# Minibinder mutations against Plasmodiidae small nuclear ribonucleoprotein E

Target, small nuclear ribonucleoprotein E: MATTNKKLQKIMTQPINQIFRFFTNKTVVQIWLYDKPDMRIEGIILGFDEYMNMVLDQTKEISVKKNTKKELGKILLKGDTITLIMEVKNEET

Starting minibinder, 67 residues: MKEELLKVLRHILEIAEKEGDVVKEKTTFLVTFISKGRPYIISFEADDSEDFINTLKDLIELAKKLN

Computed backbone of the complex, before any changes:
Amino acid sequence: MATTNKKLQKIMTQPINQIFRFFTNKTVVQIWLYDKPDMRIEGIILGFDEYMNMVLDQTKEISVKKNTKKELGKILLKGDTITLIMEVKNEET
Amino acid sequence: MKEELLKVLRHILEIAEKEGDVVKEKTTFLVTFISKGRPYIISFEADDSEDFINTLKDLIELAKKLN
């Protein structure tokens, strides 16, 4: 009974609320970019709009292939470039 | 919508299969895409990279059923 509904509920759950929670909790997120599969941006969300344009701060530009990180500070990402947003767990100590 | 969603899901799946270790612990993911000027977001959780890949494959199959 619940298996199919549970999977659909995961797909249809309120994803905008999750972005809002990342924003309010100042969660560090990793963002994947469509046109730059080697590059990822990590940072905190300072703001976003209805088109998924985002201002991020404390950002690091990550090159997966080069295994490098570069600090960028505050950046604007256009929503049409974003493919995936994931939480970065902060326990690297 | 179907085409845009499939494009994004396949892109992420290709990266996940190539890297093989995207998910180290239970993590929430948001897949985002733009269709006809409107943003859409799909949210899911994955416990490990195998679960992540299987979920992406399931989403692709569901997306193929869109009109």

In the starting model, the binder's first strand paired with the target strand carrying Thr83 and Ile85. Its first helix lay against target Trp32, Tyr34 and Pro37, while its second strand covered target Pro15, Ile16, Ile19, Tyr51 and Met52. All structures and binding effects described here were computed, and none has been tested experimentally. Mutated positions always belong to the binder.

## The two strands and the first helix

The first candidate changed Leu30 to Val. The leucine touched target Gln18, Ile19, Phe22 and Ile85, and shared a backbone hydrogen bond with the last of these. The mutation was predicted to be neutral, so the start remained the running best. Valine lost the packing against target Ile19 and Ile85 but kept the rest, including the backbone bond, which apparently sufficed.

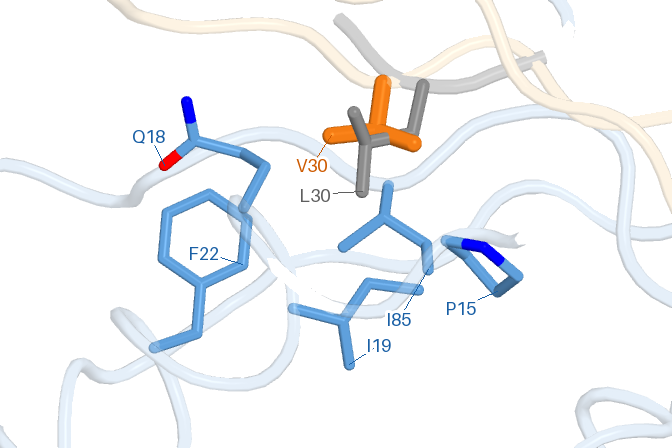
Leu30 to Val near target Gln18, Ile19, Phe22 and Ile85, with the old side chain gray, the new one orange and target residues blue. These views use one predicted model apiece and draw its polar contacts as dashes; the text follows the consensus of the predictions, so the two can differ.

Next came Pro39 to Ile with Leu59 to Trp. Pro39 rested against target Tyr51 and Met52, while Leu59, in the second helix, had no consistent target contact. Predicted binding was much weaker. Isoleucine kept the proline's partners and tryptophan reached target Leu8 and Ile11, so the contacts explained little. Losing proline's backbone constraint or accommodating the large indole may have been costly.

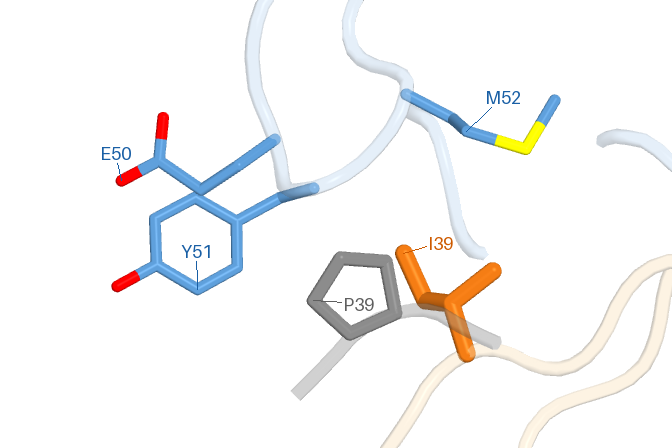
Pro39 to Ile beside target Glu50, Tyr51 and Met52.

In the first helix, His11 to Phe replaced a ring that contacted target Tyr34 and Thr83. This candidate came out ahead in the prediction and became the running best. Phenylalanine kept both partners and added target Leu33, Asp35 and Pro37. A larger, nonpolar ring probably covered this patch more completely.

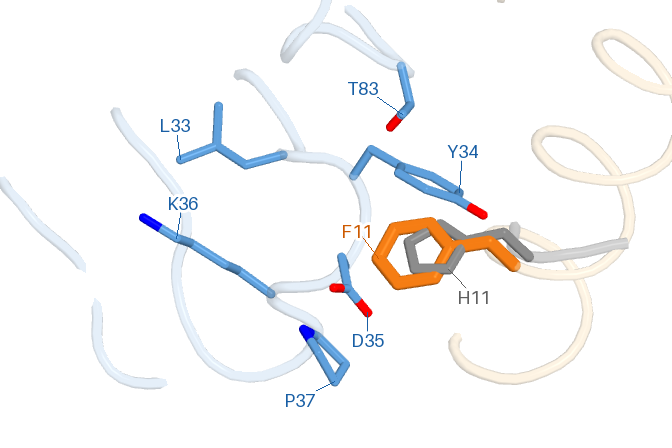
His11 to Phe among target Leu33, Tyr34, Asp35, Pro37 and Thr83.

Lys26 to Gly was then paired with Leu59 to Met. Lys26, in the loop before the first strand, only grazed target Lys89, as Leu59 did target Leu8. The pair was predicted to be deleterious. The glycine backbone hydrogen-bonded to target Lys89, but binder Val22 and Glu25 lost their respective contacts with target Trp32 and Lys89, and methionine found no lasting partner. The loop may have rearranged, although neither mutation was tested alone.

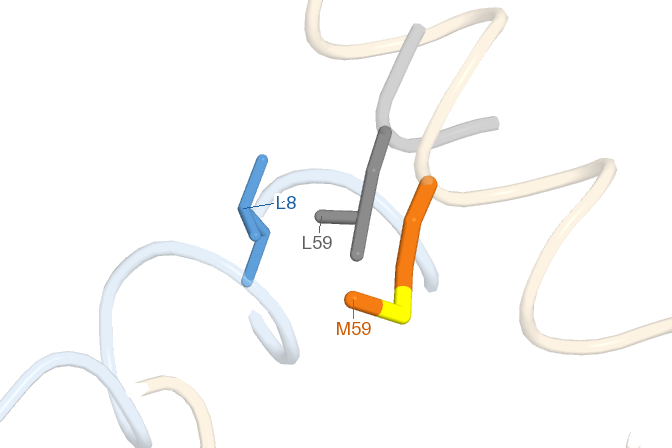
Leu59 to Met shown with target Leu8.

## Around target Trp32 and the pairing strand

Phe29 to Val and Val31 to His altered the first strand together. Phe29 lay against target Leu84 and Met86, and Val31 lightly brushed target Thr83 and Leu84. Predicted affinity decreased sharply, and the binder could not be placed reliably. Removing an aromatic ring while adding a polar one on the same strand face may have disrupted the packing that supported the strand.

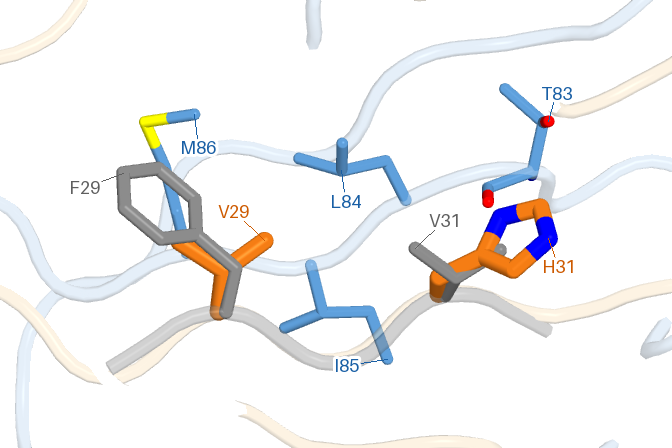
Phe29 to Val and Val31 to His along target Thr83, Leu84, Ile85 and Met86.

Another candidate combined Ile12 to Trp with Ser43 to Tyr. Ile12, in the first helix, nestled against target Trp32, Thr83 and Leu84, whereas Ser43, in the second strand, only skimmed target Ile11 and Gln18. The prediction put this pair far behind, with no dependable binding arrangement. Either bulky ring could have crowded the interface.

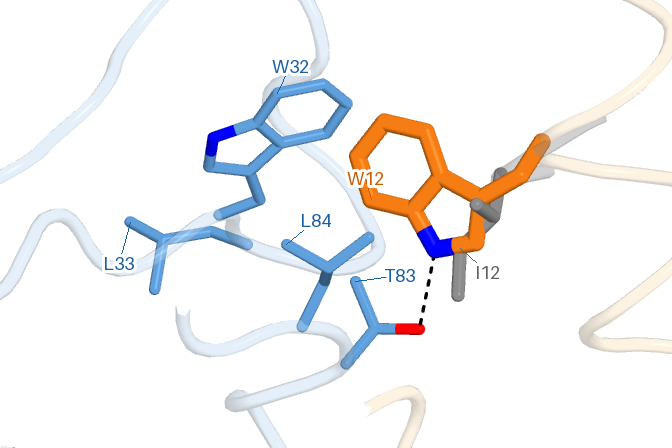
Ile12 to Trp near target Trp32, Leu33, Thr83 and Leu84.

Ile15 to Ala came with Glu45 to Lys. Ile15 reached from the first helix to target Trp32 and Pro37, while Glu45, in the second strand, had no regular partner. The combination was predicted to be harmless but was not kept. Alanine retained only target Trp32. New contacts elsewhere, including a backbone bond from binder Thr28 to target Glu87, may have offset the loss.

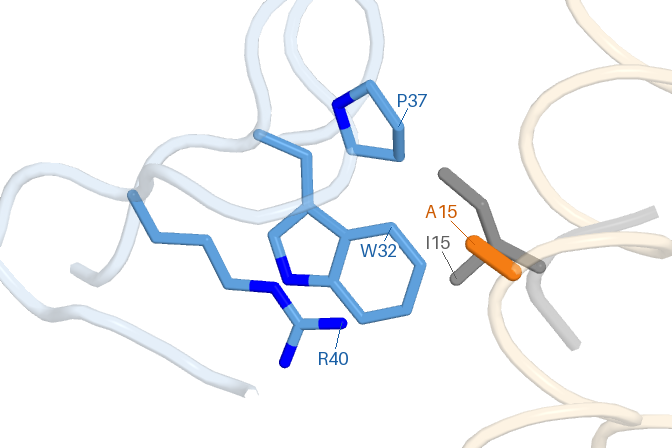
Ile15 to Ala beside target Trp32, Pro37 and Arg40.

Back on the first strand, Thr27 to Asp was combined with Thr32 to Val. Thr27 touched target Met86. Thr32 contacted target Met52 and Ile85 and hydrogen-bonded to the backbones of target Ile82 and Thr83. Predicted affinity increased, and both mutations joined Phe11 in the running best. Aspartate formed a salt bridge with target Lys89. Valine exchanged the hydrogen bond to target Ile82 for nonpolar contact and kept the other interactions. Having a methyl in place of threonine's hydroxyl plausibly suited these hydrophobic neighbors, but the gain belonged to the pair.

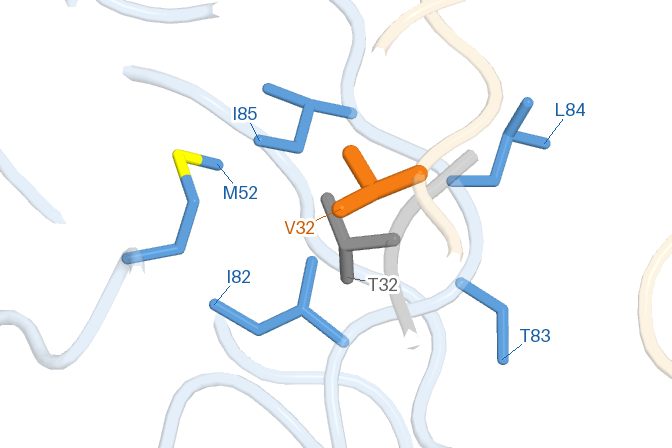
Thr32 to Val among target Met52, Ile82, Thr83 and Ile85.

Asp27 to Asn then removed the charge that paired with target Lys89. The predicted effect was neutral, and Asp27 stayed. Asparagine still touched that lysine and hydrogen-bonded to the backbone of target Glu87, suggesting that an uncharged polar contact could stand in for the salt bridge.

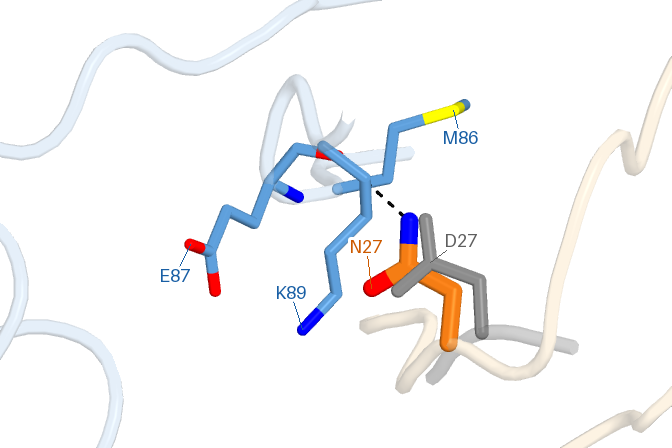
Asp27 to Asn near target Met86, Glu87 and Lys89.

Leu30 to Val reappeared on the updated running best, where leucine still met target Gln18, Ile19, Phe22 and Ile85. Predicted binding was again about the same, and leucine was retained. This time valine touched target Gln18 and Ile19 and kept the backbone bond to target Ile85. The exact side-chain contacts here seemed to matter little.

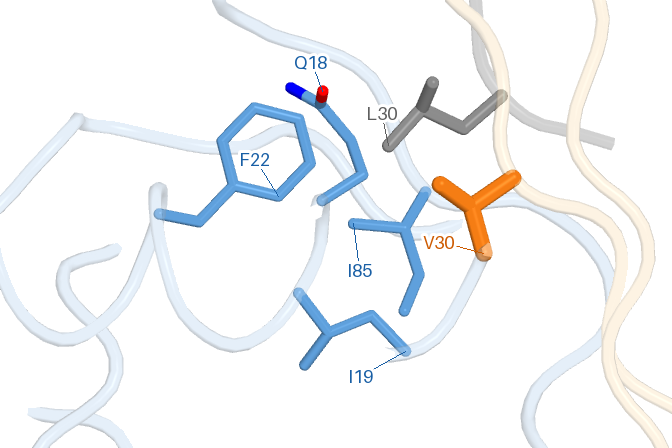
Leu30 to Val facing target Gln18, Ile19, Phe22 and Ile85.

## The two ends of the first helix

Met1 to Phe changed the binder's first residue, which lay against target Met12. It was predicted to be strongly deleterious. Phenylalanine made no persistent target contact, and interactions shifted elsewhere: binder Ser43 gained a backbone bond to target Ile11, binder Asp51 paired with target Lys7, and binder Leu62 left target Thr4. The target's N-terminal segment may have settled differently, though the contacts did not explain so large a penalty.

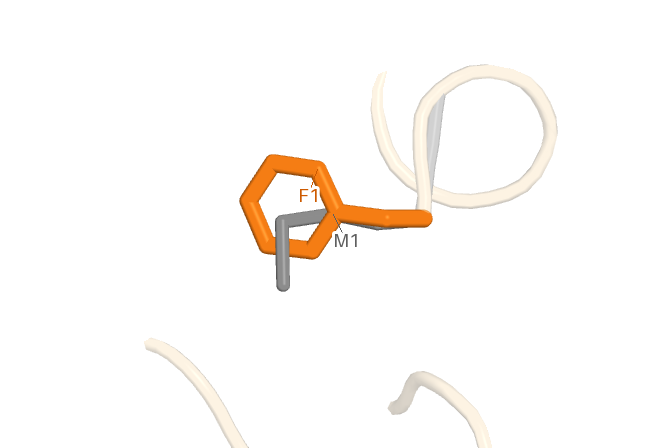
Met1 to Phe, with the old binder overlaid on the new pose and no target residue close enough to draw.

Glu19 to Tyr was tested with Leu66 to Lys. Glu19 formed a salt bridge with target Arg40, while Leu66, near the C-terminus, had no stable target contact. The pair came out level in the prediction and was set aside. Tyrosine lost the salt bridge but leaned against target Val64, perhaps a roughly even trade.

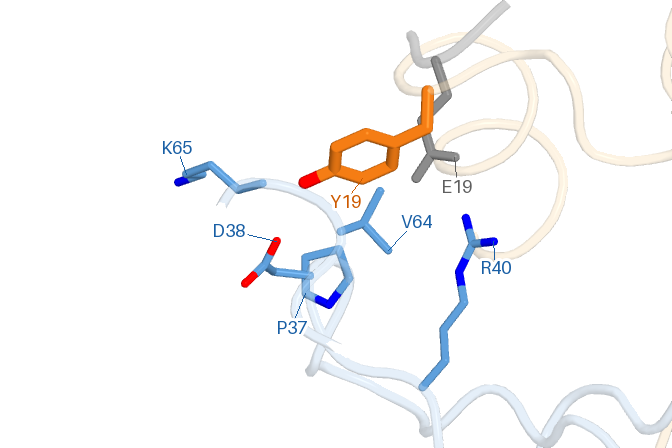
Glu19 to Tyr near target Pro37, Arg40 and Val64.

## The target's N-terminal region and the Trp32 patch

Ser43 to Gly removed a second-strand side chain at a position with only glancing contact to target Ile11. The mutation was predicted to be beneficial and entered the running best. Glycine formed a backbone hydrogen bond with target Met12, while binder Thr28 gained contact with that methionine and binder Ile41 with target Ile16. Some contacts disappeared, including binder Lys7 with target Tyr34 and binder Ile42 with target Ile11. Having no side chain probably let the two backbones meet more comfortably.

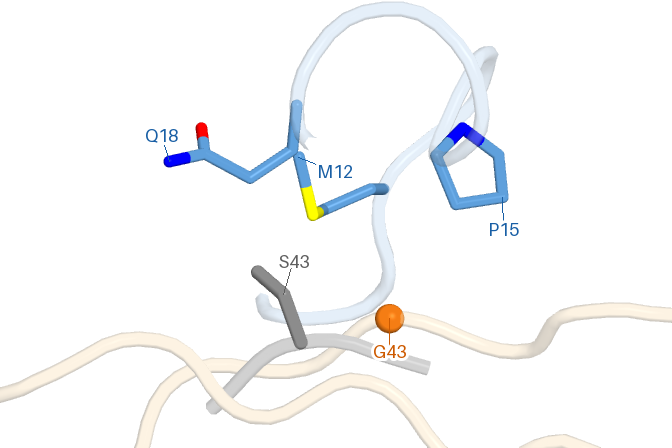
Ser43 to Gly beside target Met12, Pro15 and Gln18.

Ile15 to Val was coupled with Phe52 to Tyr. Ile15 contacted target Trp32 and Pro37, and Phe52, in the second helix, just reached target Leu84. Predicted binding was weaker. Valine kept both partners and tyrosine only grazed target Trp32 and Leu84, leaving no clear explanation in the contacts. Since alanine had been tolerated at position 15 in an earlier pair, the added tyrosine hydroxyl was a plausible but unproven cause.

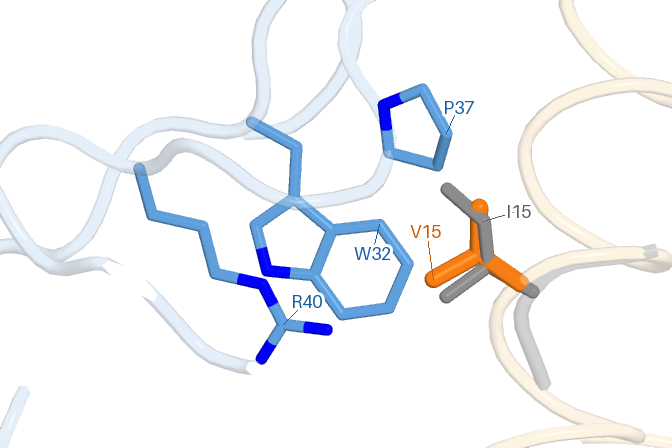
Ile15 to Val next to target Trp32, Pro37 and Arg40.

Ile41 to Tyr enlarged a second-strand residue seated against target Pro15, Ile16 and Met52. It was predicted to be harmful. Tyrosine kept those partners and added target Ile19, but binder Val32 lost contact with target Met52. The ring may have gained its extra reach at the expense of neighboring packing.

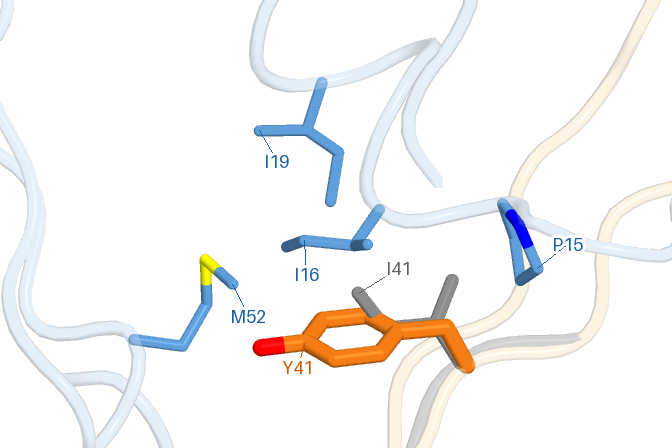
Ile41 to Tyr among target Pro15, Ile16, Ile19 and Met52.

On the first strand, Thr28 to Trp replaced a small residue touching target Met12. Predicted affinity was essentially unchanged, and threonine stayed. Tryptophan spread across target Lys10, Ile11 and Met12. This loop apparently had room for a large ring but offered little reward for covering it.

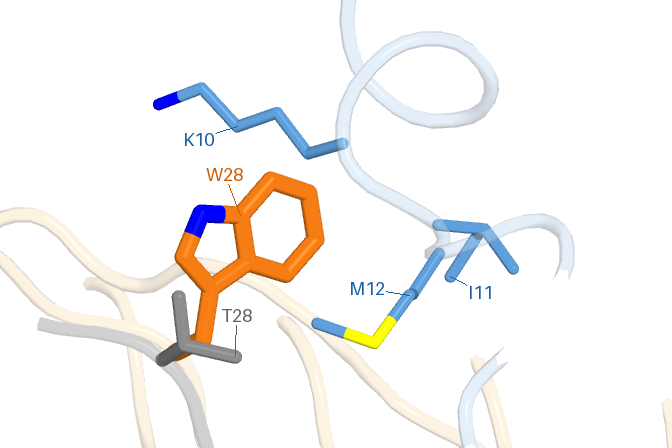
Thr28 to Trp alongside target Lys10, Ile11 and Met12.

Glu19 to Gln neutralized the first helix's salt-bridge partner for target Arg40. It was predicted to be harmless, leaving the running best unchanged. Glutamine hydrogen-bonded to that arginine and to the backbone of target Pro37, and touched target Val64. As with tyrosine, other contacts seemed able to compensate for the charge.

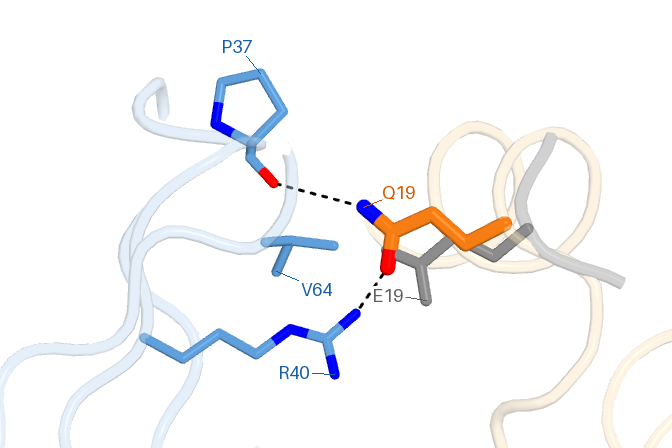
Glu19 to Gln near target Pro37, Arg40 and Val64.

Pro39 to Leu and Gly43 to Ile both changed the second strand. Pro39 met target Glu50, Tyr51 and Met52, and Gly43 held the backbone bond to target Met12. This candidate fell far behind in the prediction. Leucine lost target Glu50, while isoleucine touched target Pro15 but gave up the backbone bond. A branched side chain at 43 may have held the chains apart, although replacing the proline could also have contributed.

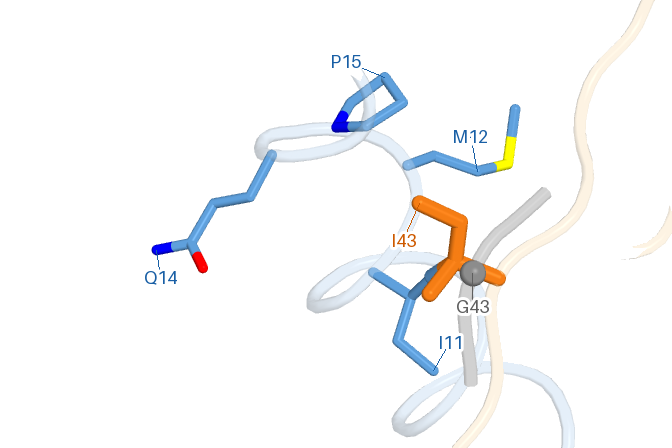
Gly43 to Ile beside target Ile11, Met12, Gln14 and Pro15.

Phe44 to Gln changed the next residue along, which had only marginal contact with target Lys10, Ile11 and Met12. Predicted affinity decreased greatly. Glutamine just brushed target Ile11, and binder Thr28, Leu30 and Ile34 lost contact with target Met12, Ile19 and Gly79, respectively, although a few contacts formed elsewhere. Such scattered changes suggested that phenylalanine helped hold the binder's own strands in position.

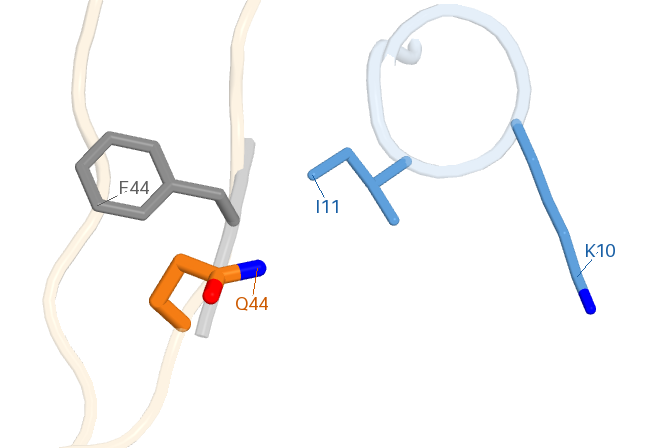
Phe44 to Gln near target Lys10 and Ile11.

## The interface as a whole

The best design overall carried His11 to Phe, Thr27 to Asp, Thr32 to Val and Ser43 to Gly. It came out far ahead of the start in the prediction, with a confidently modeled interface.

Final sequence: MKEELLKVLRFILEIAEKEGDVVKEKDTFLVVFISKGRPYIIGFEADDSEDFINTLKDLIELAKKLN

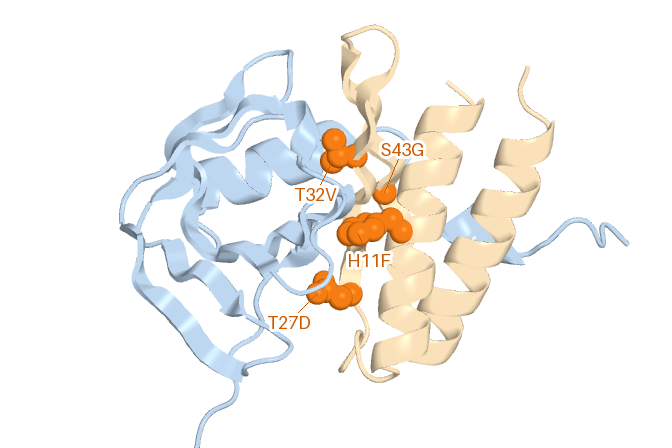
The final complex, with the target pale blue, the binder pale orange and side chains that differ from the start as orange spheres.

The predictions favored backbone pairing surrounded by well-fitted nonpolar side chains. Binder positions 30 and 32 paired with target Ile85 and Thr83, while 43 and 45 paired with target Met12 and Lys10. Individually, the best-supported choices were glycine at 43 and phenylalanine at 11, over the target's Tyr34 loop. Valine at 32 and aspartate at 27 were favored together. Binder Ile12 and Ile15 covered target Trp32, Phe29 met target Met86, and Pro39 and Ile41 lay against target Met52.

The models tolerated asparagine at binder position 27, glutamine at 19, tryptophan at 28 and valine at 30, so neither salt bridge appeared essential. They disfavored phenylalanine at 1, tyrosine at 41 and glutamine in place of Phe44. With less certainty, because the mutations came in pairs, they also argued against bulky residues at 12 or 43, replacing Pro39, and disturbing the hydrophobic Phe29 and Val31.